# Nanobody recognition of an mRNA interferase

The target is an mRNA interferase from Streptosporangiaceae, or possibly one domain of it.

Target sequence: MRVLQGEIWLTEFGQDVGNERSGRRPVLIISNDNFNDTIPGLTIVAPMTSRSRGWMSHVKVEPAATGLDRVSWIMTEQVRAVSRRRFMTQIGTASKETVAEVTDLMRKLL

Starting nanobody, numbered sequentially along the chain like the target: DVQLQASGGGSVQAGGSLRLSCVASQNVLSNNVGGWYRQVPGSQRERVALILRNGINYAGSVEGRFTISRDNAKNSIYLQMNNLKPEDSAVYYCRAVDDRDYWGQGTQVTVSS

Co-folded model of the target and the binder:
Amino acid sequence: MRVLQGEIWLTEFGQDVGNERSGRRPVLIISNDNFNDTIPGLTIVAPMTSRSRGWMSHVKVEPAATGLDRVSWIMTEQVRAVSRRRFMTQIGTASKETVAEVTDLMRKLL
Amino acid sequence: DVQLQASGGGSVQAGGSLRLSCVASQNVLSNNVGGWYRQVPGSQRERVALILRNGINYAGSVEGRFTISRDNAKNSIYLQMNNLKPEDSAVYYCRAVDDRDYWGQGTQVTVSS
């Protein structure tokens, strides 16, 4: 299964607490296309939430910018690698400009 | 410079059909995410239909009535709207996603009861 940077996928996680109890979350693909094509089975993502927390590490995105049904926040502090086997279906896409905003914010956390 | 031109709107009675067209001045609809959104005054633009790399998504309110399609040779996407309802009345905008979001000017759809 091939995924591209900027795509938004519904993703299956294991047992979760709080916002994660459903086990299914949208994620933004943040690893670049070369990484996604080269590294076996893993993709680097930022999970998304529909709940506003006001954290400086969250990027707010409007439905028009993602194709999702509601305002979402990309949680850059929760960046993680996930197996591509966990990706269920593509539900949206962000522009390169939006991805750059996310990655620029992540750089400021490192 | 990328321009999107939306057309095909108009007035129709409930139960009628319309077909919207969106033509891009450059090749941004053939290989990219494209879609249709709509807006009534005082509300945010809402997703109607998206063509994604890995599928097509519809808003629940239009599923089964609307069909999005793409013609790569014409750099165009379309929205076939069947069984129209008064709540479908809005300005309809097309979108293409590439380096940034590109939007058409919009085309008005008015459905009377």
């Amino acid at each position: 299964m091939r995924v591209l940077q900027g795509e938004i996928w519904l993703t299956e996680f294991g047992q979760d607490v709080g916002n994660e109890r459903s086990g299914r979350r949208p994620v933004l693909i943040i690893s670049n296309d070369n990484f996604n094509d080269t590294i076996p089975g893993l993709t680097i993502v930022a999970p998304m939430t529909s709940r506003s927390r006001g954290w400086m590490s969250h990027v707010k995105v409007e439905p028009a910018a993602t194709g999702l049904d509601r305002v979402s926040w990309i949680m850059t502090e929760q960046v993680r690698a996930v197996s591509r086997r966990r990706f269920m279906t593509q539900i949206g896409t962000a522009s390169k400009e939006t991805v750059a905003e996310v990655t620029d914010l992540m750089r400021k956390l490192l | 410079d990328v321009q999107l031109q939306a057309s095909g709107g108009g007035s129709v009675q409930a139960g009628g059909s319309l077909r919207l067209s969106c033509v891009a001045s450059q090749n941004v609809l053939s290989n990219n995410v494209g879609g249709w959104y709509r807006q009534v005054p005082g509300s945010q633009r809402e997703r109607v239909a998206l063509i994604l790399r890995n599928g097509i998504n519809y808003a629940g309110s239009v599923e089964g009535r609307f069909t999005i399609s793409r013609d790569n040779a014409k750099n165009s996407i379309y929205l076939q709207m069947n069984n129209l309802k008064p709540e479908d009345s809005a300005v309809y905008y097309c979108r293409a996603v590439d380096d940034r979001d590109y939007w058409g000017q919009g085309t008005q759809v008015t459905v009377s009861s």

All structures and binding effects described here are computed predictions, not experimental measurements.

## Design 1: Leu50Phe

The nanobody mutation Leu50Phe, in CDR2, is predicted to destabilize the complex. Leucine rests against Gly67 in a target loop, whereas phenylalanine makes no lasting contact with the target. Glycine offers little but backbone, which a rigid ring may fit less easily. The starting design remains the current lead.

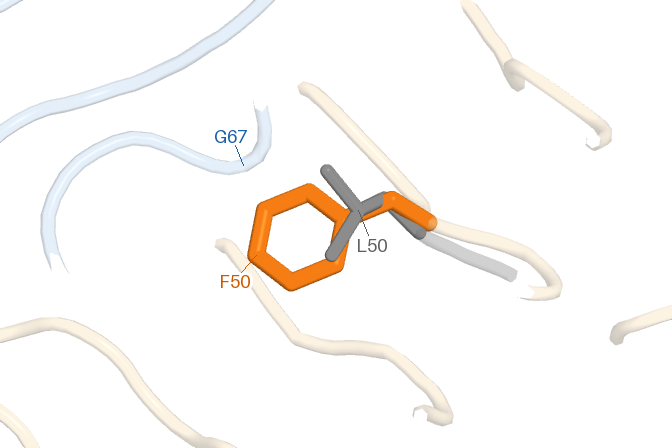
Leu50Phe beside target Gly67, with the old side chain gray, the new one orange and target residues blue. The close-ups each come from a single predicted structure, whose polar contacts are dashed; the text goes by what most predictions agree on, which may be fewer bonds.

## Design 2: Val97Phe

With Val97Phe in CDR3, the design scores far below the current lead. Valine lies against target Thr93 and Ser95. The variant cannot be placed reliably on the target, so its contacts are unknown, though crowding by the larger ring is plausible. Valine stays.

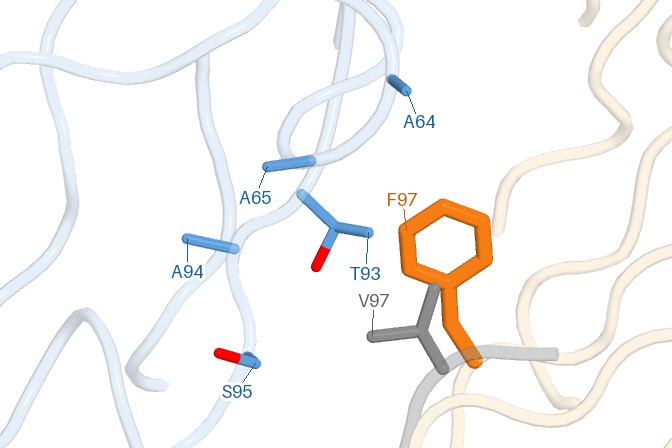
Val97Phe with target Ala64, Ala65, Thr93, Ala94 and Ser95.

## Design 3: Asn54Phe

Asn54Phe, in CDR2, is predicted to destabilize the complex greatly. Asparagine touches target Trp9 and hydrogen-bonds to target Gln90 through both backbone and side chain. Phenylalanine is bulkier and cannot supply that side-chain bond, which may be why no dependable binding arrangement emerges. The mutation is dropped.

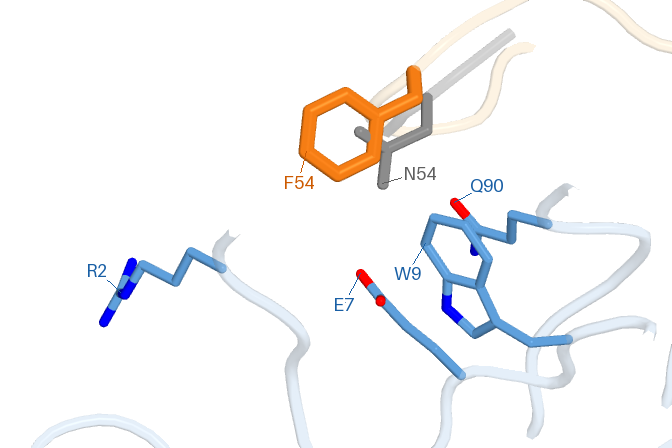
Asn54Phe with target Arg2, Glu7, Trp9 and Gln90.

## Design 4: Asn54Ser

Asn54Ser, at the same position, is predicted to stabilize the complex. Serine preserves the hydrogen bonds to target Gln90 and the contact with Trp9, and also nestles against Gln90. A shorter polar side chain seems to fit these target strands more comfortably. This design becomes the current lead.

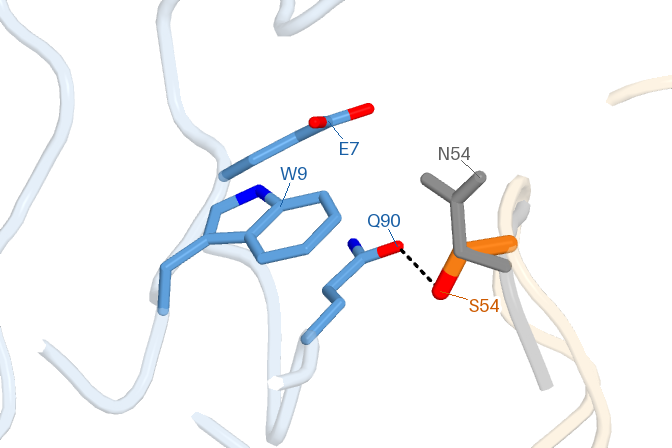
Asn54Ser with target Glu7, Trp9 and Gln90.

## Design 5: Val33Ser

The CDR1 mutation Val33Ser scores above the current lead. Valine only touches target Thr93, while serine keeps that contact and adds a hydrogen bond. Giving the threonine a polar partner probably outweighs the loss of packing between nanobody Arg47 and target Gly67. Ser33 is carried forward alongside Ser54.

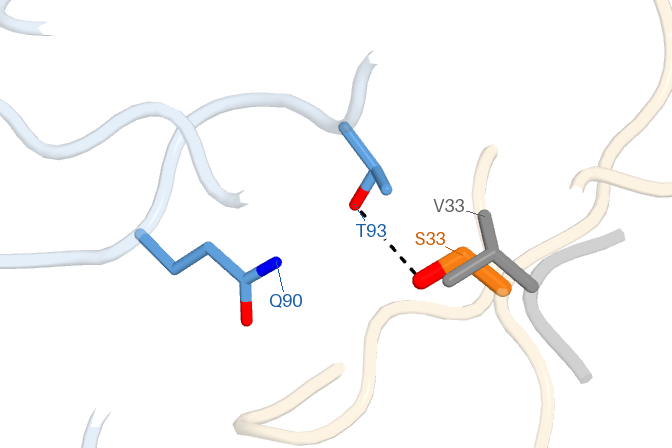
Val33Ser with target Gln90 and Thr93.

## Design 6: Asp98Thr

Placing Asp98Thr in CDR3 is predicted to destabilize the complex. Both residues form a backbone-to-backbone hydrogen bond with target Lys96, and nanobody Ser54 even lies closer to target Gln90, so the contacts do not explain the result. Losing a negative charge near the lysine is one possible cause. Asp98 is retained.

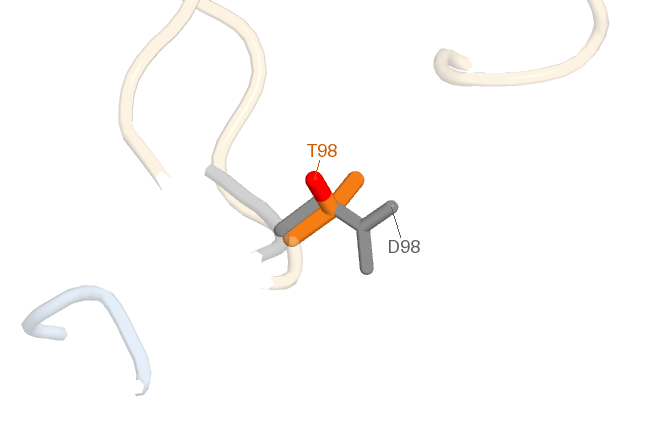
Asp98Thr, with no target residue close enough to be drawn.

## Design 7: Arg100Lys

Arg100Lys, also in CDR3, scores about level with the current lead. Both side chains are long and positively charged, and both lean on Glu97 in a target helix, so they appear interchangeable here. The current lead keeps arginine.

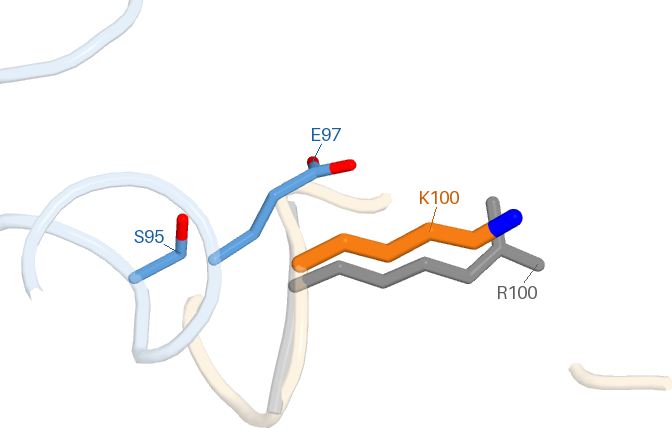
Arg100Lys with target Ser95 and Glu97.

## Design 8: Leu50Lys

A large predicted destabilization follows from Leu50Lys in CDR2. Lysine maintains leucine's contact with target Gly67 and adds hydrogen bonds to the backbone of Gly67 and Ile91. However, nanobody Arg47 loses its own bond to Gly67, and nanobody Arg95 stops resting against target Ala65. The new bonds may not repay these losses and the cost of partly burying a charge. Leucine stays.

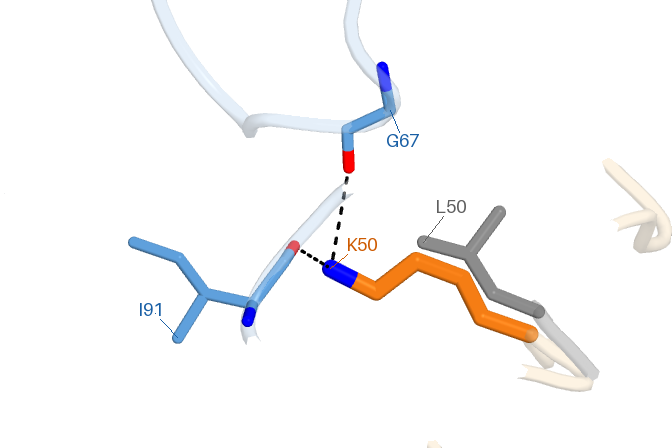
Leu50Lys with target Gly67 and Ile91.

## Design 9: Arg95Trp

Arg95Trp, in CDR3, leaves predicted stability essentially unchanged. Arginine hydrogen-bonds to the backbone of target Ala64, Ala65 and Thr93, while tryptophan only grazes Ala64 and Thr93. Elsewhere, nanobody Ser33 loses its packing with Thr93, but Asp98 gains a salt bridge to target Lys96 and Arg53 settles against target Glu7. Either these changes balance or the arginine's bonds contribute little. The mutation is not kept.

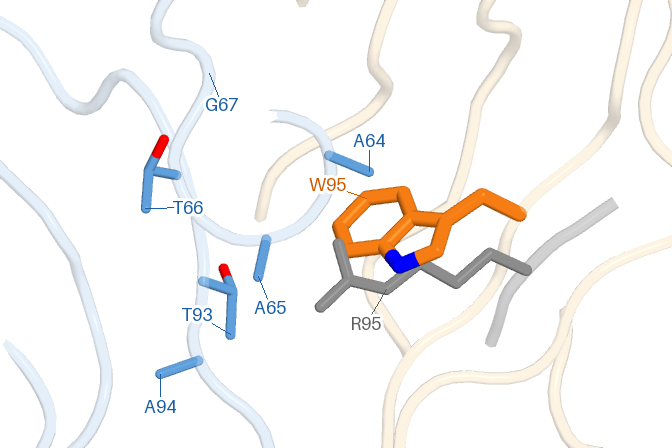
Arg95Trp with target Ala64 through Gly67, Thr93 and Ala94.

## Design 10: Arg53Leu

The design carrying Arg53Leu in CDR2 scores far below the current lead. Arginine forms a salt bridge with target Glu7, hydrogen-bonds to the backbone of target Arg2 and touches Leu4. Leucine keeps only the Leu4 contact. Although nanobody Ser54 draws closer to target Gln90, Leu50 parts from target Gly67, and Leu52 from target Ile91 and Gly92. The arginine therefore seems to anchor much of CDR2, and it stays.

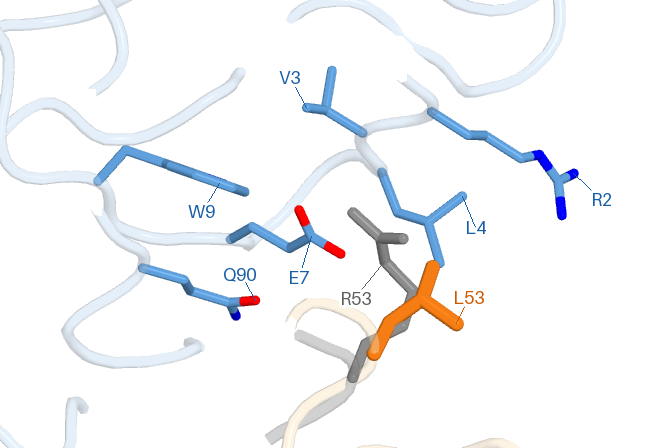
Arg53Leu with target Arg2, Val3, Leu4, Glu7, Trp9 and Gln90.

## Design 11: Ser54Thr, Arg95Lys and Arg100Lys

Together, Ser54Thr in CDR2 and Arg95Lys and Arg100Lys in CDR3 are predicted to stabilize the complex. Thr54 preserves serine's interactions with target Trp9 and Gln90 and fits against the glutamine. Lys95 retains only the backbone bond to target Ala64, Lys100 still touches target Glu97, and nanobody Val97 loses contact with target Thr93.

The contacts offer no clear explanation for the gain. Arg100Lys was neutral alone, but the other mutations are not isolated, so none can take the credit. All three enter the current lead.

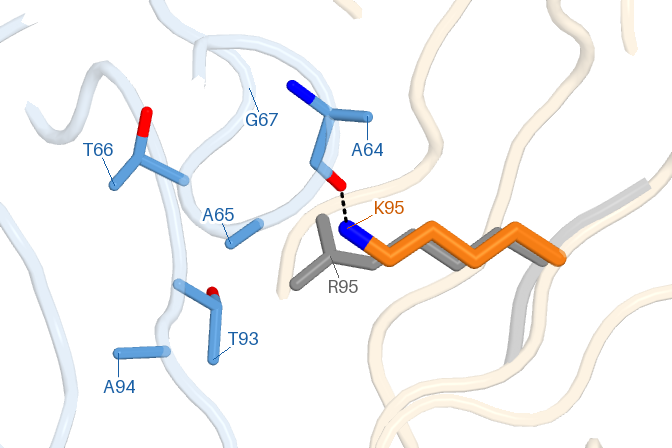
Arg95Lys with target Ala64 through Gly67, Thr93 and Ala94.

## Design 12: Asp99His

Asp99His in CDR3 scores neither clearly above nor below the current lead. Either residue bonds through its backbone to the backbone of target Lys96 and Glu97, an interaction that should depend little on the side chain. Aspartate remains.

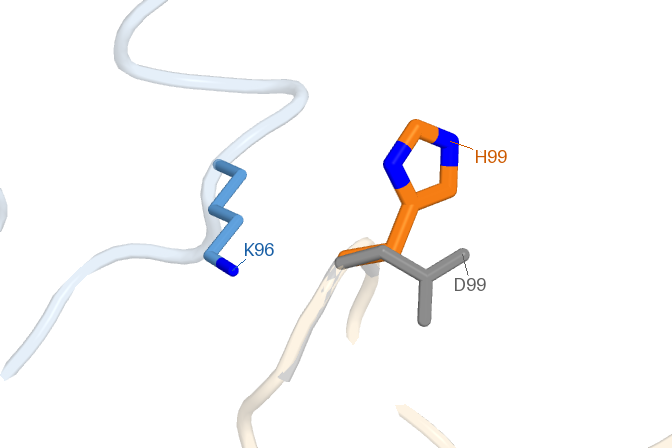
Asp99His beside target Lys96.

## Design 13: Leu52Phe

Little change in stability is predicted for Leu52Phe in CDR2. Like leucine, phenylalanine covers the target strand at Gln90, Ile91 and Gly92. Nanobody Val97 regains target Thr93, but Arg47 loses its bond to target Gly67, and Thr54 loses its backbone bond and packing with target Gln90. The ring apparently fits at some expense to nearby residues, and leucine is kept.

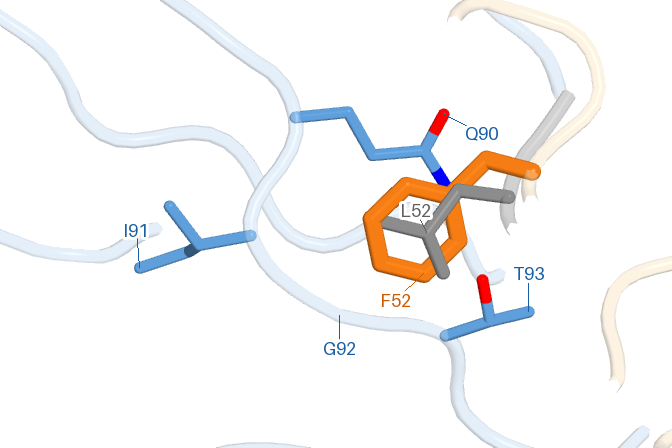
Leu52Phe with target Gln90 through Thr93.

## Design 14: Ser33Arg, Leu52Val and Thr54Asn

Combining Ser33Arg in CDR1 with Leu52Val and Thr54Asn in CDR2 puts the design far below the current lead in score. Arg33 still touches target Thr93 but bonds to the backbone of target Gln5 instead. Val52 reaches only Gln90 on the target strand. Asn54 loses target Trp9 and bonds to Thr89 and the Gln90 backbone, while nanobody Arg53 gains contacts with target Arg2, Trp9 and Gln90.

The pattern suggests a shifted CDR2 that covers the strand less well, though no single mutation can be blamed. None is adopted.

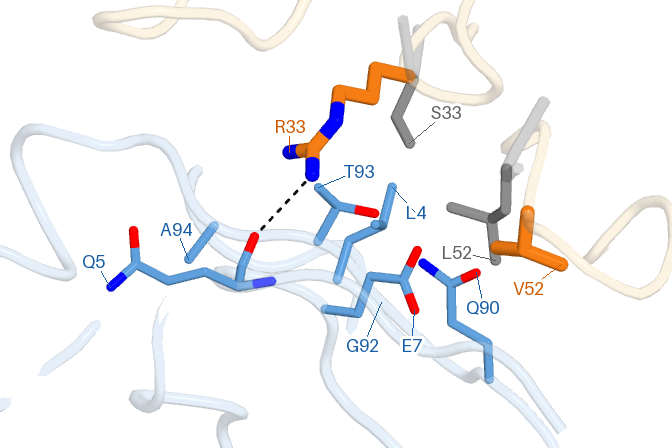
Ser33Arg and Leu52Val with target Leu4, Gln5, Glu7, Gln90, Gly92, Thr93 and Ala94.

## Design 15: Asp101His

Asp101His, in CDR3, is predicted to destabilize the complex. Aspartate only brushes target Ala64, Ala65 and Ser95. Histidine sits against Ala65 and bonds to its backbone, but nanobody Lys100 loses target Glu97. The new contact may come at the price of a less favorable loop shape. Asp101 stays.

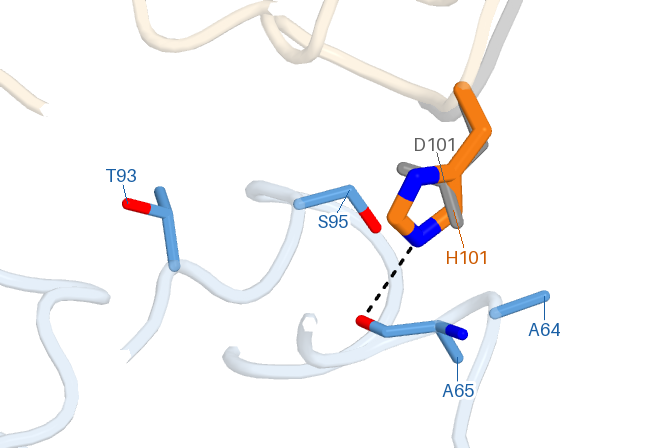
Asp101His with target Ala64, Ala65, Thr93 and Ser95.

## Design 16: Arg53Asn

With Arg53Asn in CDR2, the design scores below the current lead. Asparagine hydrogen-bonds to target Glu7 and, through its backbone, to Gln90, but gives up the salt bridge and the contacts with target Arg2 and Leu4. A short neutral partner for Glu7 seems only a partial substitute for arginine's charge and reach. Arg53 is retained.

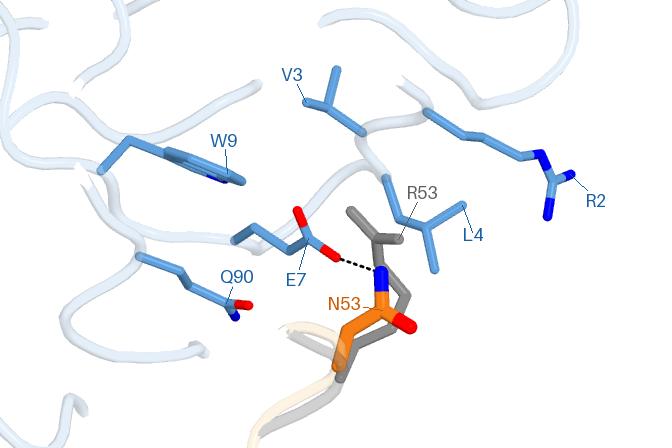
Arg53Asn with target Arg2, Val3, Leu4, Glu7, Trp9 and Gln90.

## What the target asks of a binder

Design 11 is the best overall, carrying Val33Ser, Asn54Thr, Arg95Lys and Arg100Lys relative to the start. It scores far above the starting nanobody, and its interface is predicted with confidence.

Final sequence: DVQLQASGGGSVQAGGSLRLSCVASQNVLSNNSGGWYRQVPGSQRERVALILRTGINYAGSVEGRFTISRDNAKNSIYLQMNNLKPEDSAVYYCKAVDDKDYWGQGTQVTVSS

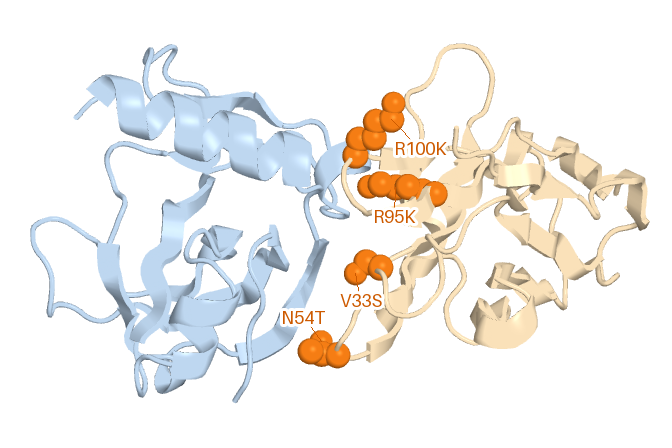
The final complex, with the target pale blue, the nanobody pale orange and side chains that differ from the start as orange spheres.

The predictions favor a long, positive side chain at nanobody position 53, where arginine pairs with target Glu7. They favor small hydroxyl-bearing residues facing the target's Gln90–Thr93 strand: serine at 33 for Thr93, and serine or threonine at 54 for Gln90 and neighboring Trp9. Leucine suits position 50 against target Gly67, and leucine or phenylalanine at 52 covers the strand.

In CDR3, the predictions favor valine at 97 and aspartate at 98 and 101, while positions 95, 99 and 100 tolerate the alternatives tried. The backbone at 98 and 99 holds the target helix at Lys96 and Glu97. Framework residues Tyr37 and Trp103 against target Ala64, and Arg47 paired with target Asp69, complete the modelled interface but are not tested by mutation.

The changes to avoid, on these predictions, are phenylalanine at 50, 54 or 97, lysine at 50, and shorter neutral residues at 53. An added hydrogen bond appears useful at 33, but at 50 and 101 new bonds accompany lost contacts nearby and a less stable predicted complex.